# Side-chain requirements of a nanobody against a LOB domain-containing protein

The target, a LOB domain-containing protein from fabids or possibly one domain of it, has the sequence: MSSGRCAACKYLRRKCPSDCIFSPYFPSNNPQRFAYVHKIYGANNVGKILKQVPVYLRTEAANSMHFEAQCRMEDKIVIS

The starting binder is a nanobody (VHH) of 119 residues: EVQLVESGGGVVQPGGSLRLSCAASGSSIRFAVLAWYRQAPGKQRELVALIRRFGGTDSADSVKGRFTISRVNAKDTVYLQMNSLRPEDTALYYCYMLRIAGGRAYQYWGQGTLVTVSS

Numbering is sequential along each chain and follows no antibody scheme. All structures and outcomes described here are computed, and none comes from an assay.

The site is largely helical. In the starting model, the binder's CDR2 lies against target E60, S64 and F67, with a salt bridge from binder R52 to E60. CDR3 extends across target N45, I49, Q52, V53, P54, L57, A61 and S64. Each trial alters the best design so far, called the parent, and is judged against it.

## CDR2 beside target S64 and F67

Trial 1 makes the substitution R53W. The binder's arginine hydrogen-bonds to target S64 and rests against both S64 and F67. With tryptophan, the binder ends up binding worse in the prediction. No reliable placement emerges, so the cause is uncertain, though a rigid indole may fit poorly where a flexible chain lay.

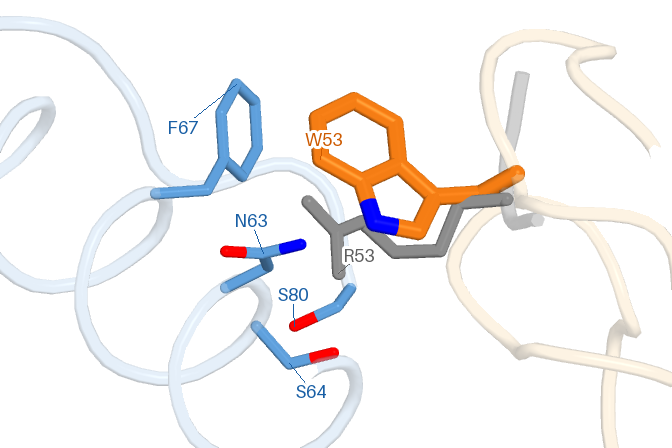
R53W beside target S64 and F67, with the old side chain gray, the new one orange and target residues blue. These views use one predicted model apiece and draw its polar contacts as dashes; a bond that most other predictions lack is treated as absent in the text.

Trial 2, R53K, exchanges the same arginine for the other long, basic side chain. The substitution is classed as neutral for predicted affinity, and the parent stays. Lysine only grazes S64 and F67, which suggests that the arginine's hydrogen bond is dispensable.

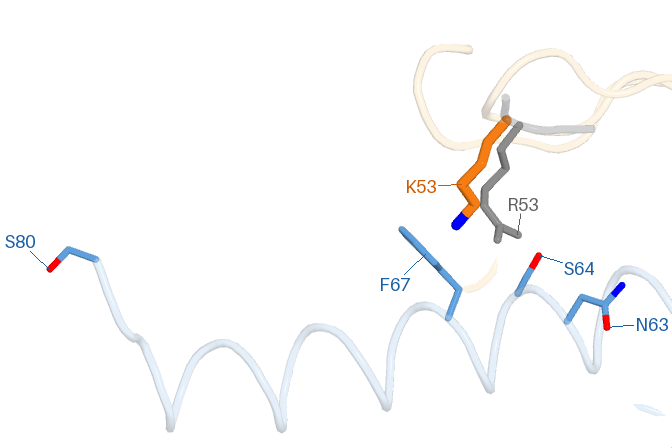
R53K with target N63, S64 and F67.

Trial 3, R53L, puts a branched hydrocarbon in place of the arginine at S64 and F67. On this prediction, it would make binding weaker. The model cannot settle on a complex. Taken together, these trials suggest that the present arrangement accommodates a flexible, basic residue better than a large hydrophobic one.

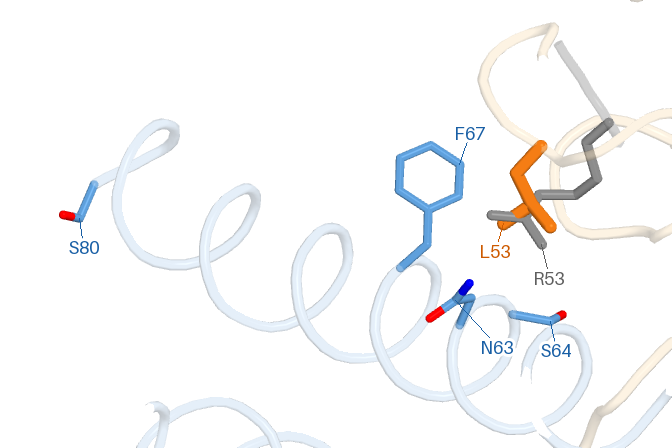
R53L near target S64 and F67.

## CDR3 and the surface around target Y41, N45 and I49

Trial 4 introduces G103L in CDR3, where the glycine makes a backbone hydrogen bond to target N45. Next to the parent, this variant is predicted to bind far better, and it becomes the new parent. Leucine keeps the hydrogen bond and adds contacts with target Y41 and R72, while binder I100 also reaches Y41. The gain probably comes from covering an aromatic surface that glycine, lacking a side chain, leaves open.

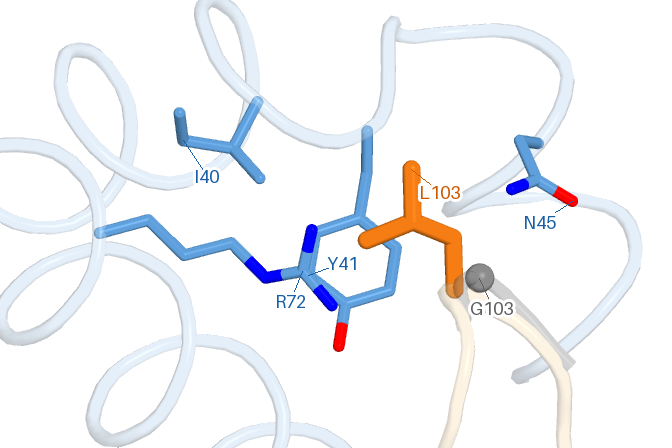
G103L among target Y41, N45 and R72.

Trial 5, A105P, replaces an alanine that touches target I49. The computed effect on binding is strongly detrimental, and the variant has no trustworthy pose. Proline restricts the backbone and removes an amide hydrogen, either of which could disturb CDR3 as it sits in this parent.

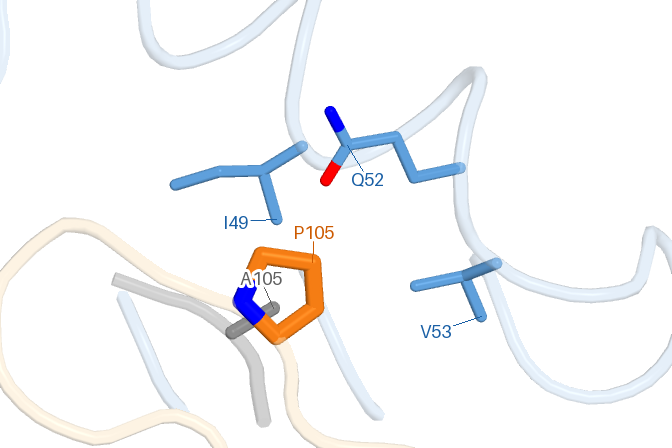
A105P beside target I49, Q52 and V53.

Trial 6 combines R52K/Y96K/L103D. In the parent, R52 pairs with target E60, Y96 covers P54 and L57, and L103 lies against Y41 and R72 while bonding to N45 through its backbone. The variant is predicted to engage the target much less strongly, and its placement is unresolved. Putting charges at two hydrophobic contacts is a plausible cause, as is altering the salt bridge, but the three substitutions cannot be separated.

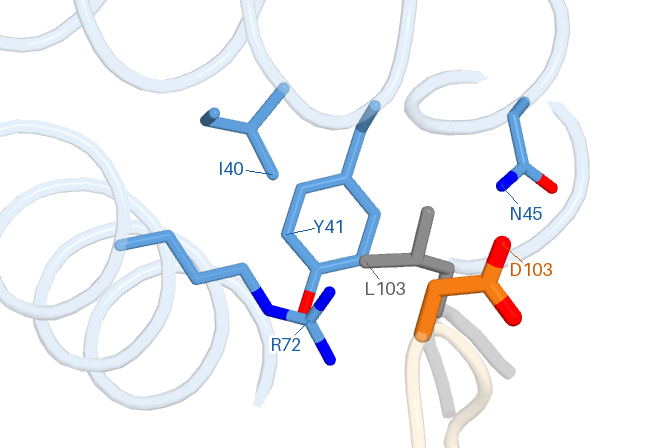
L103D with target Y41, N45 and R72, the variant laid onto the parent's pose.

Trial 7 makes G102R at a glycine that only brushes target R72. Here the binder ends up with better predicted binding, and the substitution is carried forward. The arginine makes marginal contact with target E68, R72 and S80, and binder I100 gains a contact with M65. Attraction to E68 or a small adjustment of the loop may contribute, although such light contacts do not establish a cause.

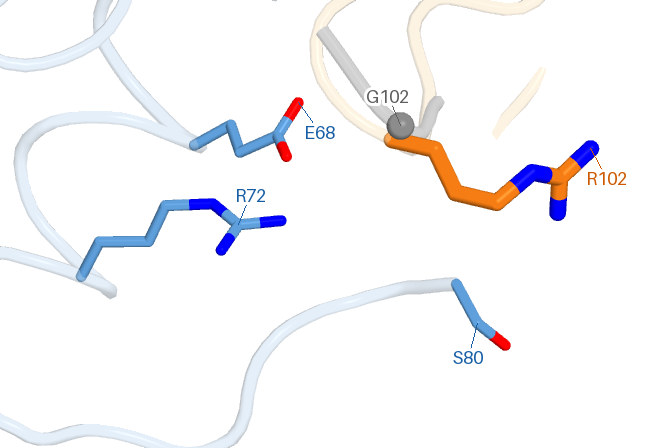
G102R near target E68, R72 and S80.

## The binder's loops around target S64

Trial 8 returns to CDR2 with R53P, removing the arginine that lies against S64 and F67. The prediction classes it as strongly affinity-reducing. No dependable complex is found, perhaps because the loop, with its present neighbors, cannot accept proline's fixed backbone angle.

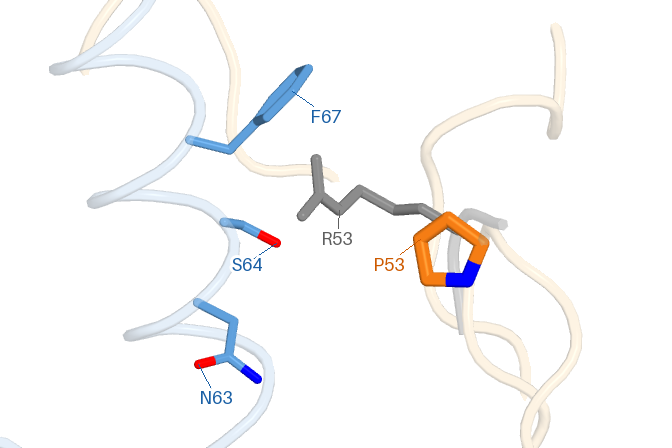
R53P with target N63, S64 and F67.

Trial 9, I100N, changes a CDR3 isoleucine in contact with target S64 and M65. On this prediction, binding would be far weaker. The pose becomes uncertain. Asparagine is similar in size but polar, and it probably gains too little against methionine to repay the loss of its surrounding water.

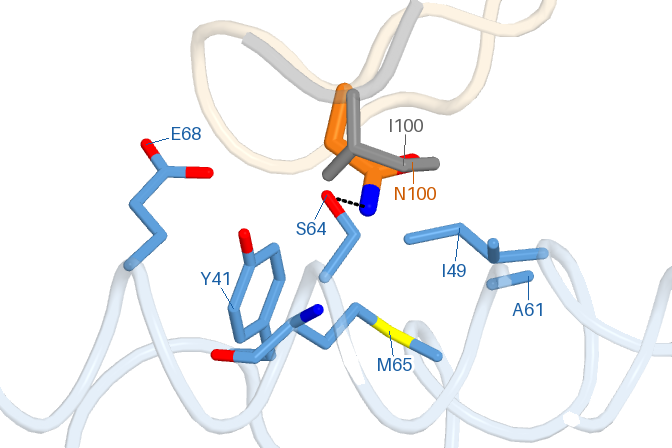
I100N among target residues including S64 and M65.

Trial 10 combines R53P/F54W/A105P. In the parent, R53 contacts target S64 and F67, F54 contacts F67, and A105 contacts I49. The variant is predicted to bind better and becomes the parent, with all three substitutions retained.

The binder now adopts a shifted pose. P53 lies against S64 and F67, W54 spans N63 and F67, and P105 meets I49, Q52 and V53. Binder F31 in CDR1 gains target F67, E68 and C71. In exchange, binder Y37, L47 and Y96 lose their contacts with target L57, Y56 and P54, respectively. Each proline was strongly unfavorable alone, so the substitutions appear to depend on one another, probably through the new pose. This trial cannot credit any one of them.

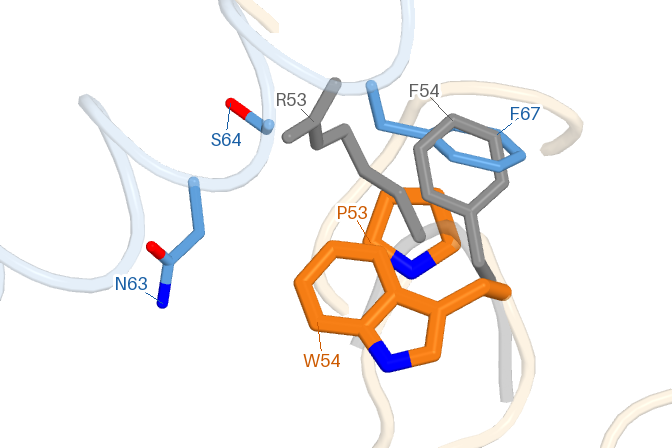
R53P and F54W with target N63, S64 and F67, the old binder laid onto the new pose.

## CDR1 and CDR2 around target F67

Trial 11 makes R30N/F31W/L103W. Binder R30 is at the fringe of target F67 and C71, F31 lies against F67, E68 and C71, and L103 now contacts Y41 and N45. The predicted effect is strongly detrimental, and the model yields no convincing complex. Two enlarged side chains could crowd the interface, but the loss cannot be assigned to a single position.

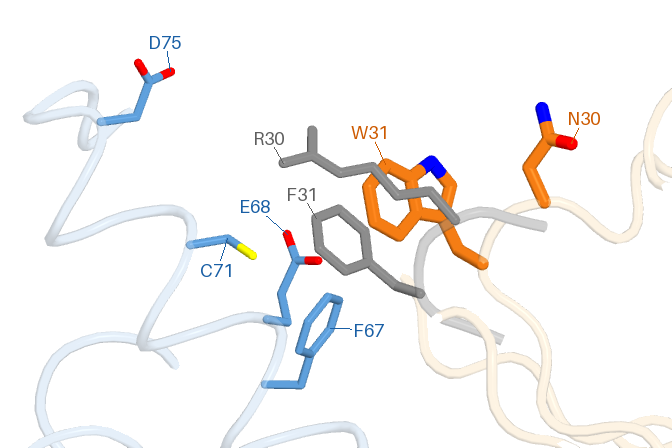
F31W and R30N near target F67, E68 and C71.

Trial 12, P53Q, replaces the proline resting on target S64 and F67. The variant is expected to engage the target much less strongly than the parent. Glutamine keeps both contacts and adds a hydrogen bond to S64, yet binder V33 loses touch with target E60. In this pose, the loop shape imposed by proline seems to matter more than a polar bond.

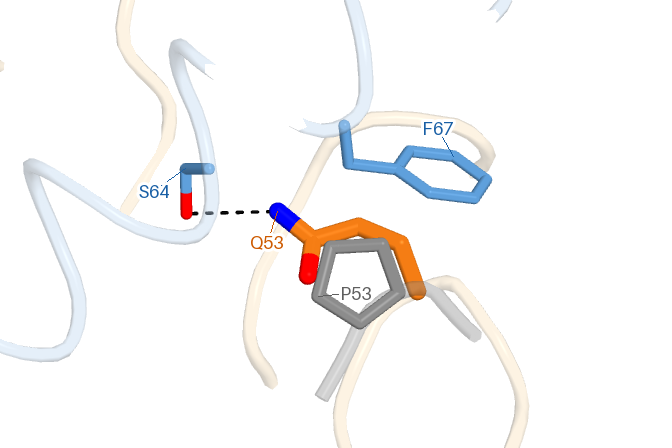
P53Q beside target S64 and F67.

Trial 13, W54M, removes the indole that spans target N63 and F67. With methionine, the binder ends up with poorer predicted binding. The new residue still reaches F67 but not N63, suggesting that a narrow chain covers too little of this surface.

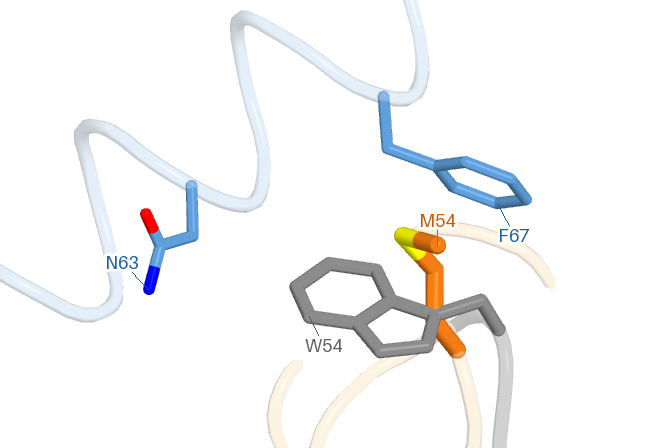
W54M with target N63 and F67.

## The hydrophobic stretch from target I49 to A61

Trial 14 makes L98T at a CDR3 leucine that contacts target A61. It is classed as strongly affinity-reducing in the prediction. Threonine holds no consistent contact, and three others disappear: binder V33 with target E60, P53 with S64, and L103 with Y41. Since these losses involve all three CDRs, the leucine probably helps seat the whole binder, a role for which threonine is too short and polar.

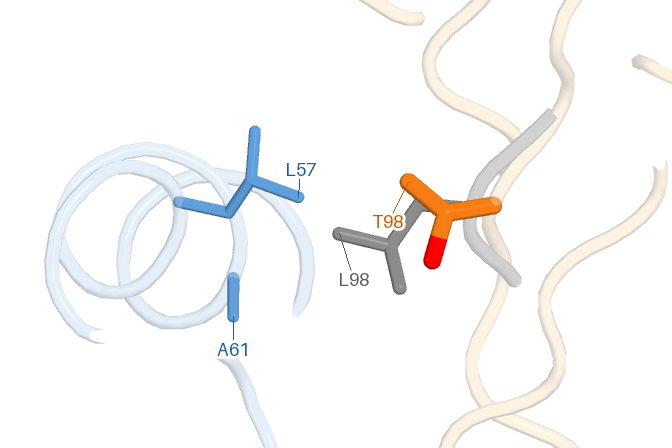
L98T near target L57 and A61.

Trial 15 combines L50V/L103I/P105E. In the parent, L50 touches target E60, L103 touches Y41 and N45, and P105 touches I49, Q52 and V53. On this prediction, the combination would make binding far weaker. V50 has no stable partner, I103 only skims N45 and I49, and E105 retains Q52 and V53 but loses I49. Binder V33 and R52 also stop packing against E60, and P53 leaves S64. The interface seems to loosen broadly, with each substitution's share unknown.

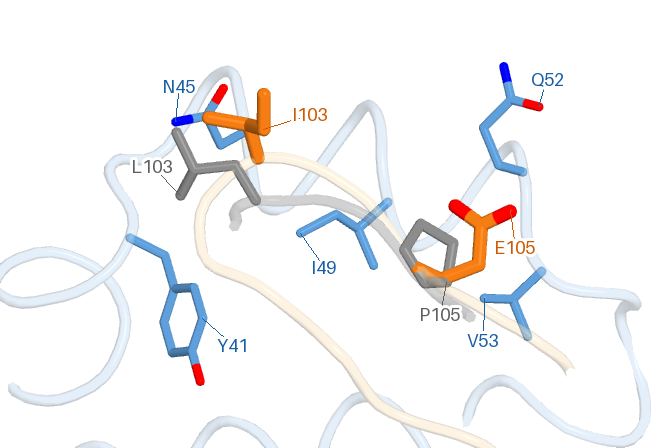
P105E and L103I with target Y41, N45, I49, Q52 and V53.

## CDR2 at target N63, S64 and F67

Trial 16, W54F, restores the original phenylalanine where tryptophan covers target N63 and F67. Next to the parent, the variant is predicted to bind far worse, and it lacks a reliable pose. This reversion isolates W54 as necessary alongside the two prolines. Aromatic character alone appears insufficient, since even methionine fares less badly, and the breadth of the indole may be what counts.

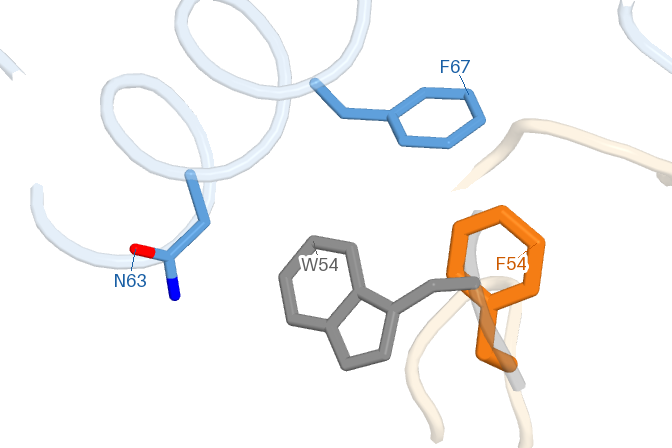
W54F beside target N63 and F67.

Trial 17 makes P53L at the proline contacting S64 and F67. Its computed effect is strongly detrimental, with no well-defined complex. As glutamine also fares badly, the shifted pose probably depends on proline's compact, constrained ring more than on hydrophobicity.

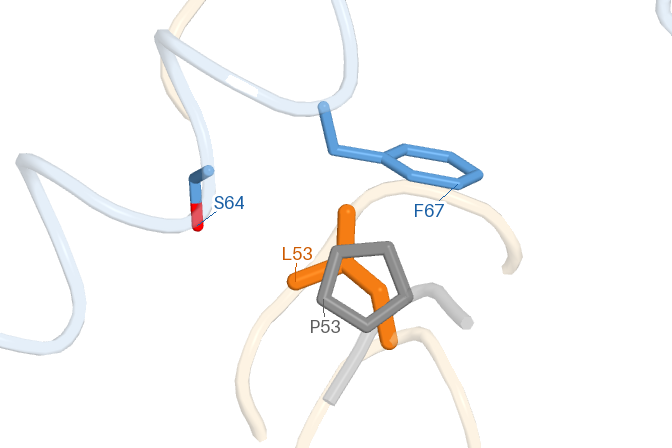
P53L with target S64 and F67.

## CDR3 at target M65 and E68

Trial 18, R99W, replaces an arginine that forms a salt bridge with target E68. The variant is modelled as engaging the target less strongly than the parent. Tryptophan finds no lasting contact, so the charge pair is apparently lost with nothing to compensate.

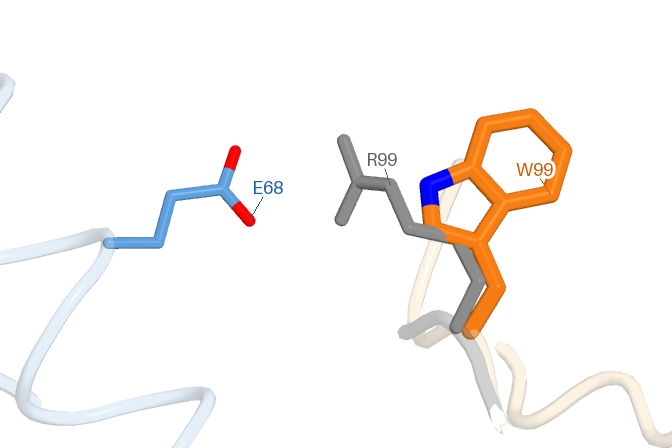
R99W near target E68.

Trial 19, I100F, enlarges the isoleucine that now contacts target I49 and M65. The binder ends up with much worse predicted binding. Phenylalanine keeps both partners and adds A61, but the salt bridge between neighboring binder R99 and target E68 disappears. The ring may displace the loop, at a cost exceeding the value of the added contact.

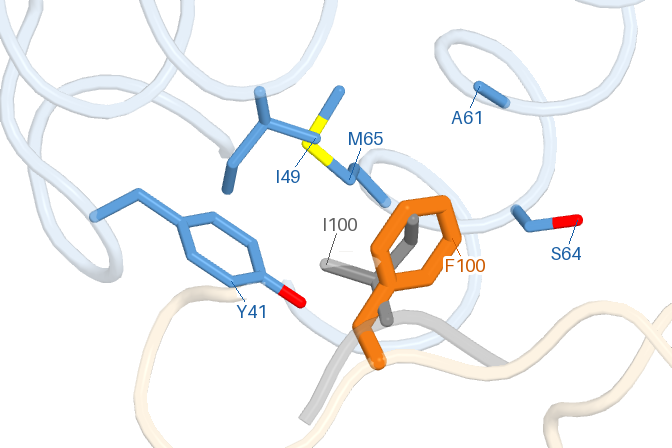
I100F among target residues including I49, A61 and M65.

## What the target asks of a binder

The best design overall comes from trial 10 and carries R53P/F54W/G102R/G103L/A105P. It is predicted to bind far better than the starting nanobody, with a confidently modelled interface.

Its sequence is: EVQLVESGGGVVQPGGSLRLSCAASGSSIRFAVLAWYRQAPGKQRELVALIRPWGGTDSADSVKGRFTISRVNAKDTVYLQMNSLRPEDTALYYCYMLRIARLRPYQYWGQGTLVTVSS

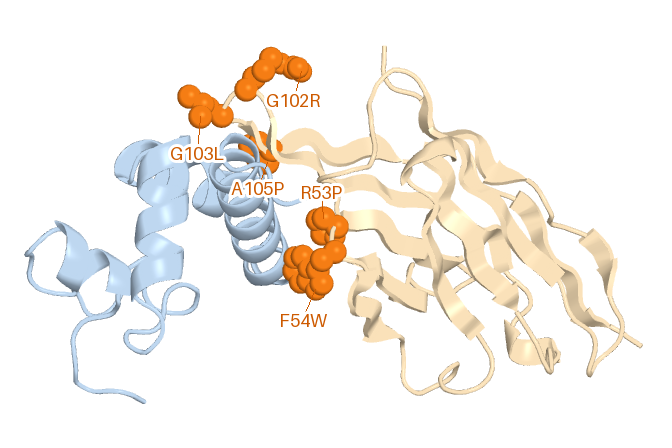
The whole final complex, with the target pale blue, the binder pale orange and side chains that differ from the start as orange spheres.

The predictions favor medium-sized aliphatic residues along CDR3: L98 against target A61, I100 against I49 and M65, and L103 against Y41 and N45. Around target F67 they favor the broad indole of W54, with binder F31 and P53 alongside. The prolines at 53 and 105 are favored only as a set with W54.

The target's glutamates are matched by arginines, with binder R52 at E60 and R99 at E68, although only R99 is tested alone. Arginine is also preferred to glycine at 102, for reasons the contacts leave unclear.

The predictions argue against small polar residues at 98 or 100, aromatic bulk at 99 or 100, smaller side chains at 54, and either proline introduced by itself. An added contact or hydrogen bond is a poor trade when it disturbs the way neighboring residues meet the target.